Mutations in a minibinder against the Actinophytocola oryzae transcriptional activator

The binder covered a mostly helical face of a transcriptional activator from Actinophytocola oryzae, whose sequence here may be a single domain. Leucine, valine, alanine and methionine made the surface largely nonpolar, with histidines and charged residues alongside. The 77-residue minibinder met it mainly through its second and third helices.

Target sequence: MARGPAQALSLVDALAMDKRLTGHHRLHAVRAHLLEMSGDTEGALAEYRLAAGLTRSLPEQRYLHTRAAALATRTRHPSWPARPGQPG

Starting binder: HIVDDLKKAFDELEKEVKKIPGDKSLFEKFKKLITPAIKLLKEAEKKGKMSDKSMSAFANTLKNLGKDIVKELKKEQ

Modelled complex:
């Protein structure tokens, strides 16, 4: 794991231990962002999808699924620059 | 602008928390997260590692988590 996000991830995990935040979708969304920043795209993907399943807000579900979809595309080709003939 | 907006939103939430009687330990845990989060955003902005859209999404998620925490603290009264 990259050094920069590790401190923040520990603090998110400490927050997650509080019963008042058990299953809180925004906590999982924060964790997803941090994992993405650390280069753990598979972990981030899982957390975005989990966050989307935990909220009842349709705009938030849409946002989280959109981020997960973008990561799933990059996970198939994590190391390479854009290929000729493929969009985006 | 993204970092300044997050700092401003956090300061406003802290003012709200000061008005709440009782245990504020949950907000204090959230406060500990804000410092490294701001550092990560500043580093991303300086190094060009994240799009403005991604940085805004992270900052907005943090702001909204903070709002939800304050809402939880108000329920405990």
């Amino acid at each position: 794991m990259a050094r920069g996000p590790a401190q923040a991830l520990s603090l998110v995990d400490a927050l997650a231990m509080d019963k008042r935040l058990t299953g809180h979708h925004r906590l999982h969304a924060v964790r997803a962002h941090l994992l993405e920043m650390s280069g753990d795209t598979e972990g981030a993907l899982a957390e975005y999808r989990l966050a989307a399943g935990l909220t009842r807000s349709l705009p938030e579900q849409r946002y989280l699924h959109t981020r997960a979809a973008a990561l799933a595309t990059r996970t198939r080709h994590p190391s390479w620059p854009a290929r000729p003939g493929q969009p985006g | 602008h993204i970092v300044d907006d997050l700092k401003k939103a956090f300061d406003e939430l802290e003012k709200e928390v000061k008005k709440i009687p009782g245990d504020k330990s949950l907000f204090e845990k959230f406060k500990k997260l804000i410092t490294p989060a701001i550092k990560l955003l500043k580093e991303a902005e300086k190094k060009g590692k994240m799009s403005d859209k991604s940085m805004s999404a992270f900052a907005n998620t943090l702001k909204n988590l903070g709002k939800d925490i304050v809402k939880e603290l108000k329920k405990e009264q």

All structures and binding effects below were computed, and would need experiments to confirm them.

The first candidate made two mutations in the binder's third helix, Ser54→Phe and Ala57→Gly. The serine had hydrogen-bonded to target Arg67, and the alanine had rested against target Tyr63. With this variant, binding was expected to increase relative to the start. The phenylalanine lay against target His33, Glu36 and Met37, while the glycine made little contact. Burying the ring probably outweighed the lost hydrogen bond, though neither mutation was tested alone. Both were carried forward as the running best.

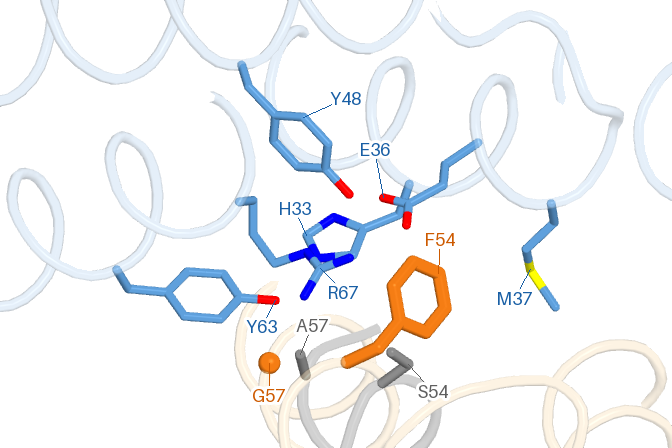
Ser54→Phe and Ala57→Gly near target His33, Glu36, Met37 and Tyr63, with old side chains gray, new ones orange and target residues blue. Only one of the repeated predictions is pictured each time, with dashes for its possible hydrogen bonds; only those that persist from model to model count as bonds in the text.

Next came Leu26→Ala, Phe30→His, Ala44→Val and Met50→Leu. Binder Leu26, in the second helix, had contacted target Asp18, Arg20 and Leu21, and the loop methionine had met target Glu36. The other two only grazed the target. Following these mutations, the complex was predicted to be much less stable. The binder shifted, and none of the new residues held a steady contact. Shortening the leucine may have removed an anchor.

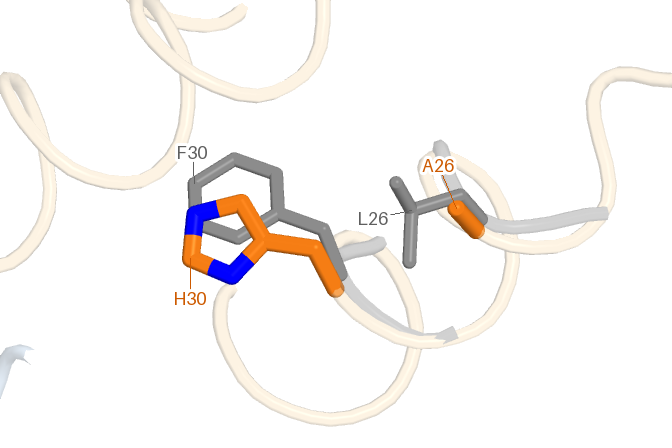
Leu26→Ala and Phe30→His, with the old binder laid onto the new pose.

Lys53→Ser and Thr61→Ile replaced a lysine that brushed target Tyr63 and Thr66, and a threonine seated on target Ala29 and Val30. Predicted affinity was about level with the running best, which was kept. The isoleucine touched target Ala29 and Glu60, apparently an even trade.

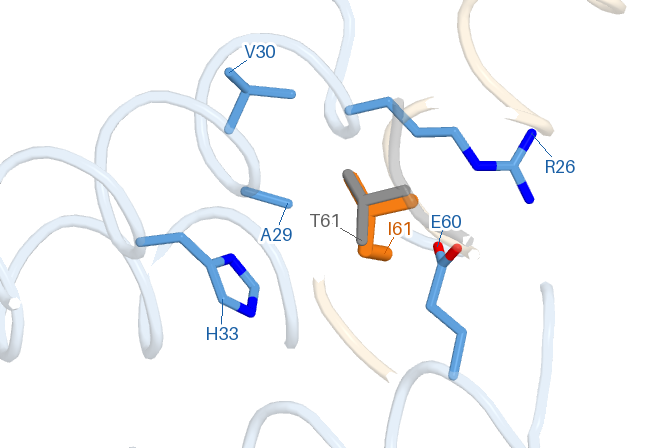
Thr61→Ile near target Ala29, Val30 and Glu60.

Another candidate combined Leu40→Gln, Lys53→Arg, Thr61→Ser and Glu76→Arg. The leucine had covered target Gly4, Pro5 and Met37, and the glutamate had formed a salt bridge with target Arg20. Binding dropped in the model. The glutamine kept the leucine's contacts, but the serine hardly reached the target, and binder Arg76 put a positive charge beside target Arg20. Repulsion and looser packing may both have contributed.

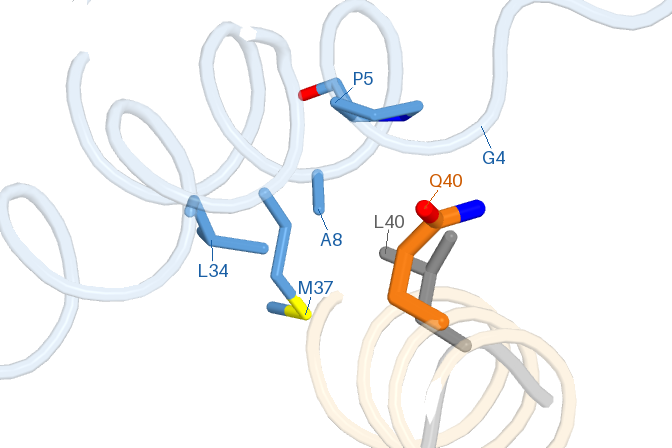
Leu40→Gln near target Gly4, Pro5, Leu34 and Met37.

Leu26→Pro, Leu40→Ile, Phe58→Ile and Asp68→Arg came together. In the third helix, the phenylalanine had nestled among target Val30, His33, Leu34 and Met37, and the aspartate had bonded to target His24 and Arg26. The set was predicted to disfavor binding strongly. Binder Ile58 reached only target His33, and the salt bridge to target Arg26 disappeared. Besides these likely costs, the proline lost target Leu21 and may have strained its helix.

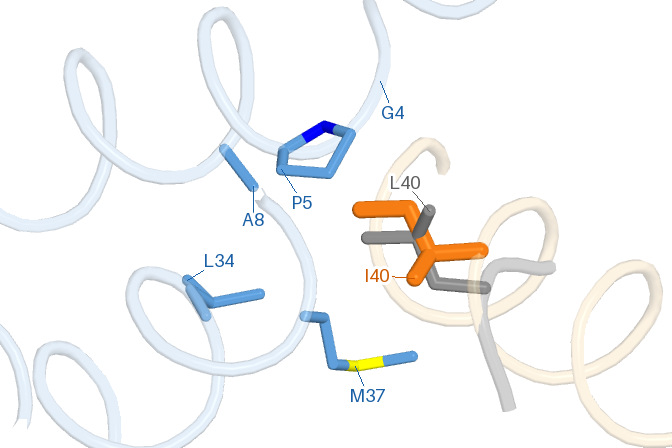
Leu40→Ile near target Gly4, Pro5 and Met37.

Lys29→Thr and Lys39→Arg altered the second helix. The first lysine had touched target Leu15 and paired with target Asp18, while the second had no steady partner. The result was predicted to be about as good a binder and was not adopted. The threonine kept target Leu15 but lost the salt bridge, and the arginine reached target Ala2. That bridge seemed dispensable, or was offset by new contacts.

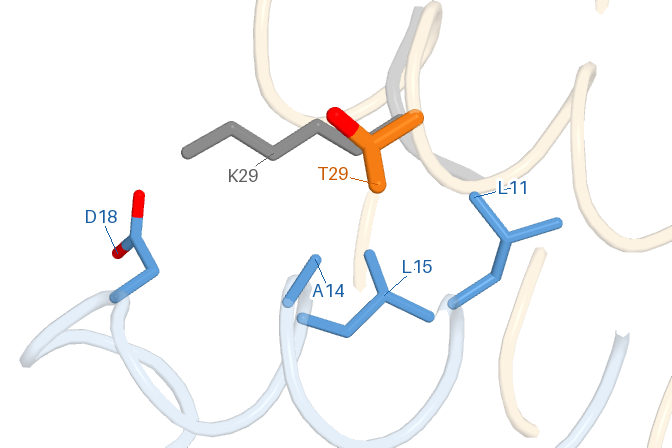
Lys29→Thr near target Leu15 and Asp18.

Gly57→Met and Glu72→Asn replaced a glycine that skimmed target His33 and Tyr63, and a glutamate lying against target Arg20. Binding was expected to decrease relative to the running best. The methionine met target Tyr63 and the asparagine stayed on target Arg20, so the contacts did not explain the decline.

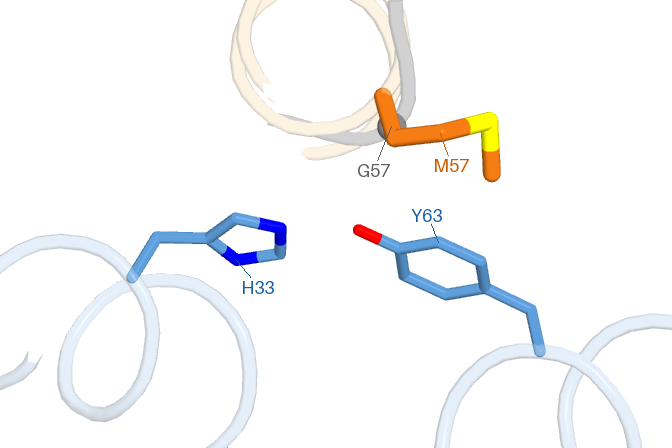
Gly57→Met near target His33 and Tyr63.

Leu26→Tyr and Phe54→Asn changed the leucine on the target's Asp18–Leu21 loop and the ring on target His33, Glu36 and Met37. The modelled complex was much less stable. The tyrosine added a hydrogen bond to target Arg20, and the asparagine made one to target His33 but left Glu36 and Met37. The new polar bonds seemingly could not replace the ring's broad contact, although the bulkier tyrosine may also have hurt.

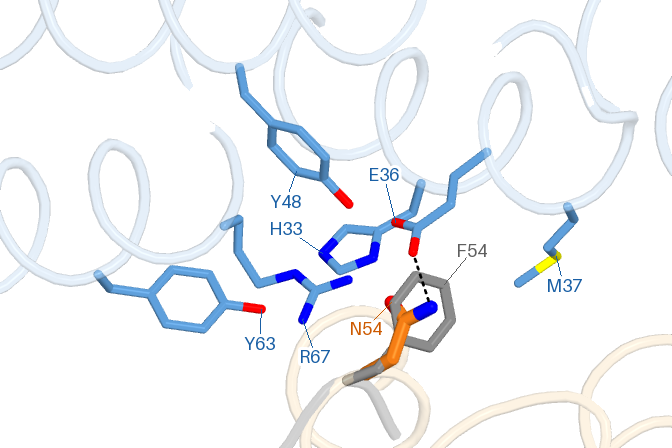
Phe54→Asn near target His33, Glu36, Met37 and Arg67.

Phe54→Asn was then paired with Asp68→His, replacing the same ring and the aspartate that engaged target His24 and Arg26. The binder showed a predicted loss in affinity. The asparagine hydrogen-bonded to target His33 and Glu36, and the histidine to the backbone of target Arg20, but the salt bridge to target Arg26 was gone. Again, hydrogen bonds appeared a poor exchange for what was removed.

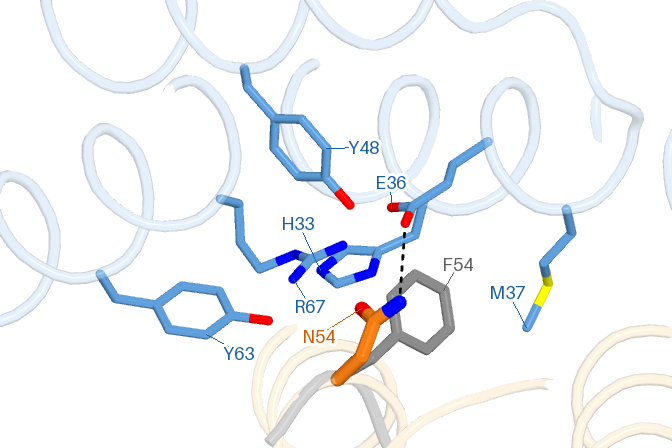
Phe54→Asn beside target His33, Glu36 and Arg67.

The next candidate carried Lys18→Ala, Pro21→Lys, Pro36→Val and Met50→Arg. The first two positions had no steady target contact, binder Pro36 had touched target Gln7, and the methionine had touched target Glu36. Binding rose in the model. The valine spread over target Gln7, Ala8 and Leu11. The arginine formed a salt bridge with target Glu36 and a hydrogen bond to its backbone, despite lying near target Arg74. Replacing a proline within the second helix may have improved both shape and packing, but no mutation was isolated. All four entered the running best.

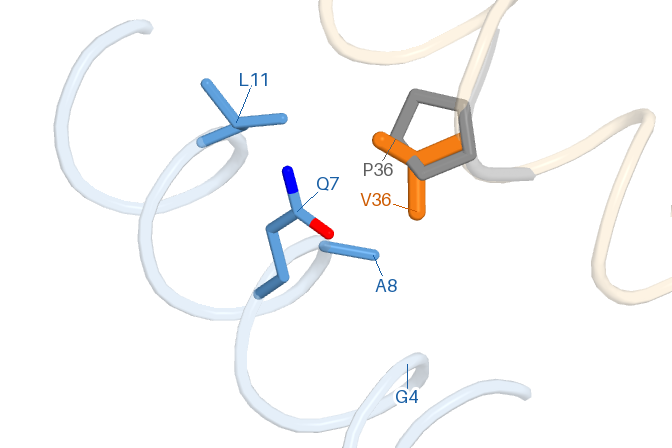
Pro36→Val near target Gln7, Ala8 and Leu11.

Leu26→Tyr and Leu62→Tyr enlarged the leucines on the target loop and on target Val30, respectively. The pair was computed to disfavor binding strongly. Binder Tyr26 lost target Leu21, and while binder Tyr62 kept target Val30, binder Phe58 lost it. The rings may have been too bulky for these sites.

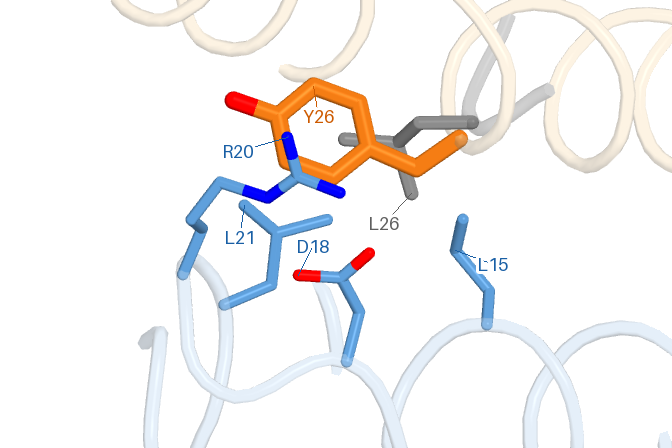
Leu26→Tyr near target Asp18, Arg20 and Leu21.

Lys32→Glu and Arg50→His replaced a lysine lying along target Leu11 and the arginine paired with target Glu36. They left the binder about equally good by prediction and were not kept. The glutamate still touched target Leu11, and the histidine moved onto target Met37. This suggested that the salt bridge to target Glu36 was not essential.

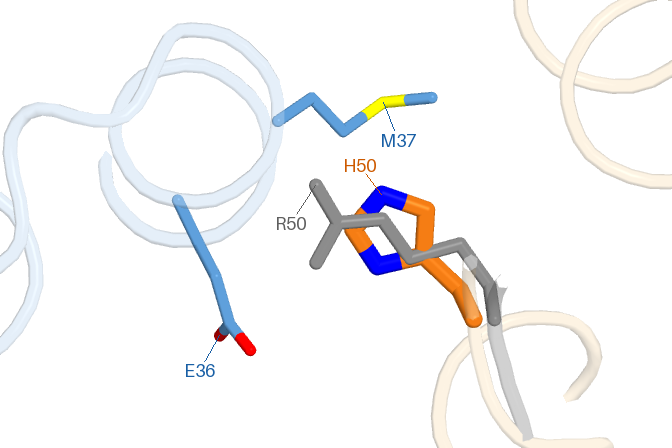
Arg50→His near target Glu36 and Met37.

Lys29→Asn, Phe30→Met, Phe54→Tyr and Leu65→Pro followed. The first two sat by target Leu15, binder Phe54 covered the patch around target His33, and the leucine contacted target Arg26 and Leu27. Binding was expected to decrease sharply. The tyrosine kept most of the ring's contacts, while the proline touched target Leu27 and Val30. Farther along, binder Glu76 lost its salt bridge to target Arg20, consistent with proline distorting the third helix.

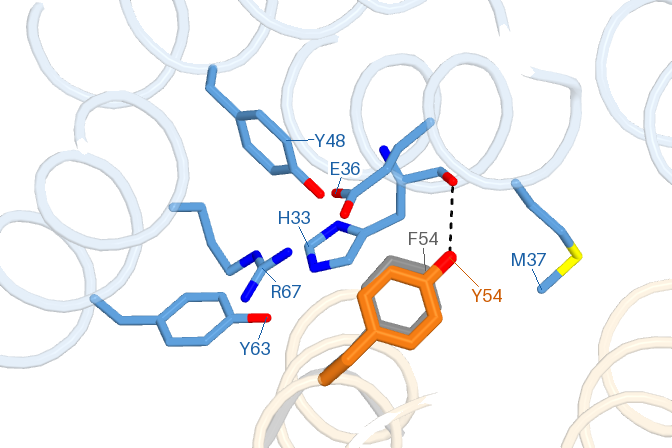
Phe54→Tyr near target His33, Glu36 and Met37.

Another candidate joined Leu26→Gln, Phe58→His, Leu65→Ile and Glu72→Phe. Between them, the old residues had covered the loop around target Arg20 and the helix from target Arg26 to Met37. The complex was predicted to be far less stable. The glutamine hydrogen-bonded to target Asp18 and the histidine to target His33, but position 58 lost target Val30, Leu34 and Met37, and binder Asp68 lost target His24. Polar groups probably served these packing sites poorly.

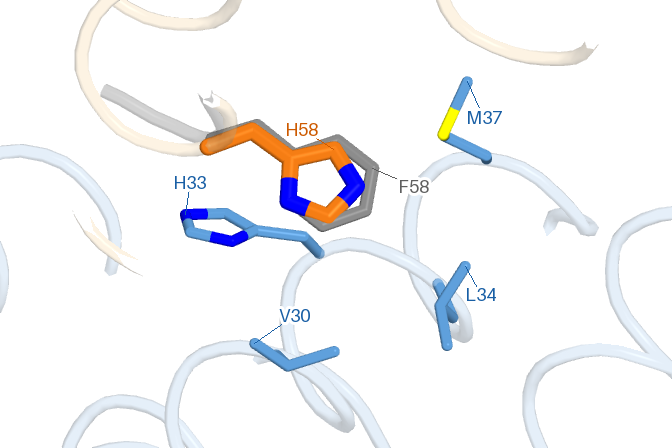
Phe58→His near target Val30, His33, Leu34 and Met37.

Leu33→Gln, Phe54→Leu, Thr61→Phe and Ile69→Trp were tried together. Binder Leu33 had sat among target Ala8, Leu11, Val12 and Leu15, the threonine on target Ala29 and Val30, and the isoleucine on target Leu21. The binder showed a large computed loss in affinity. Binder Leu54 kept the ring's partners and the new aromatics gained others, but the glutamine lost target Ala8 and Val12, and binder Leu26 slipped off target Arg20 and Leu21. Polarity in a nonpolar patch, added bulk, or both may have unseated the second helix.

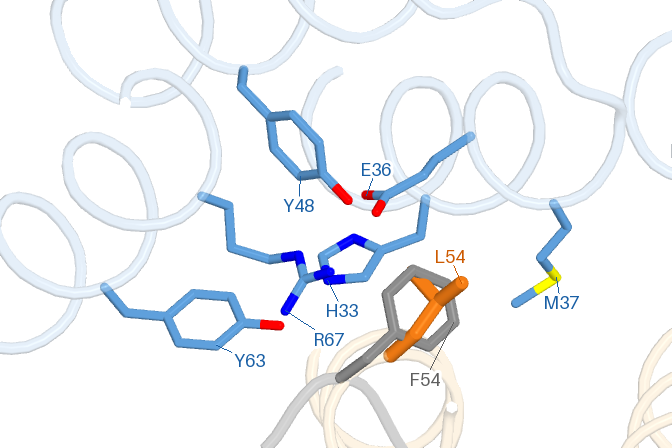
Phe54→Leu near target His33, Glu36, Met37 and Arg67.

Leu33→Pro and Leu73→Phe changed that same second-helix leucine and one that only grazed target Arg20. Modelled binding dropped. The proline retained just target Leu11, and the phenylalanine found no steady partner. Lost nonpolar contact and a disturbed helix were plausible causes.

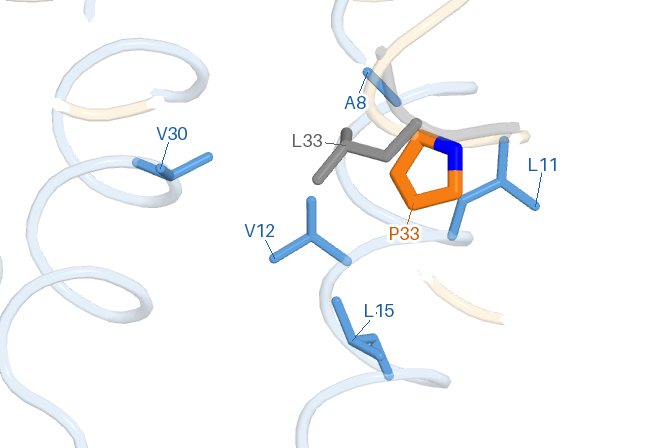
Leu33→Pro near target Ala8, Leu11, Val12 and Leu15.

Val36→Ile and Leu73→Val altered the valine on target Gln7, Ala8 and Leu11, and the leucine near target Arg20. Their predicted influence on binding was roughly neutral, and neither was kept. The isoleucine held target Gln7 and Ala8, and the new valine made no steady contact. A similar branched side chain seemed to serve about as well at position 36.

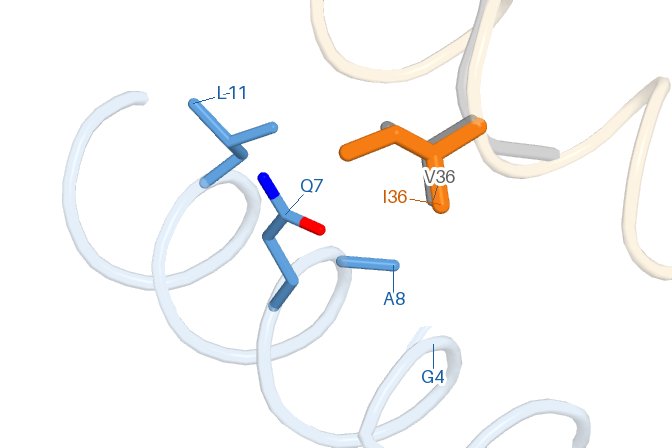
Val36→Ile near target Gln7, Ala8 and Leu11.

The best design overall carried Lys18→Ala, Pro21→Lys, Pro36→Val, Met50→Arg, Ser54→Phe and Ala57→Gly. It was predicted to bind far better than the start, with a confidently modelled interface.

Final binder: HIVDDLKKAFDELEKEVAKIKGDKSLFEKFKKLITVAIKLLKEAEKKGKRSDKFMSGFANTLKNLGKDIVKELKKEQ

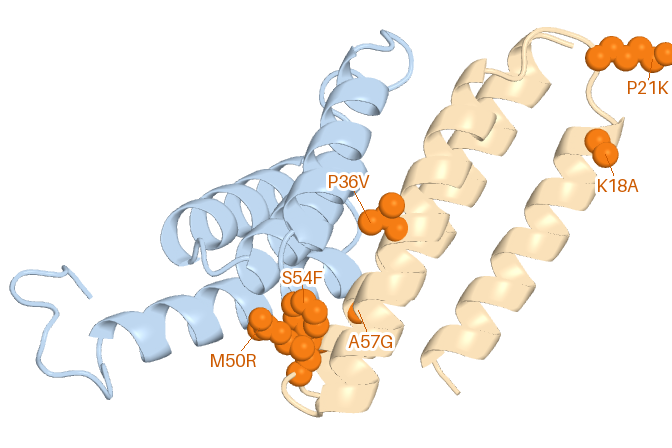
The final complex, with the target pale blue, the binder pale orange and side chains that differ from the start as orange spheres.

Mutations always came in groups, so preferences at single positions remained inferences. The predictions favored a nonpolar core on the binder: Leu26 on the target loop, Leu33 on the target's first helix, Phe54 and Phe58 around target His33 and Met37, and Leu62 and Leu65 alongside. They also favored valine or isoleucine at binder position 36, a small residue at 57, and acidic residues at 68 and 76 facing target Arg26 and Arg20. Binder positions 29, 32 and 50 tolerated some change, as did 61 with isoleucine. The predictions argued against smaller or polar replacements in the core, large aromatics at 26, 61, 62 or 69, prolines in the contacting helices, and positive charges facing target Arg20 or Arg26.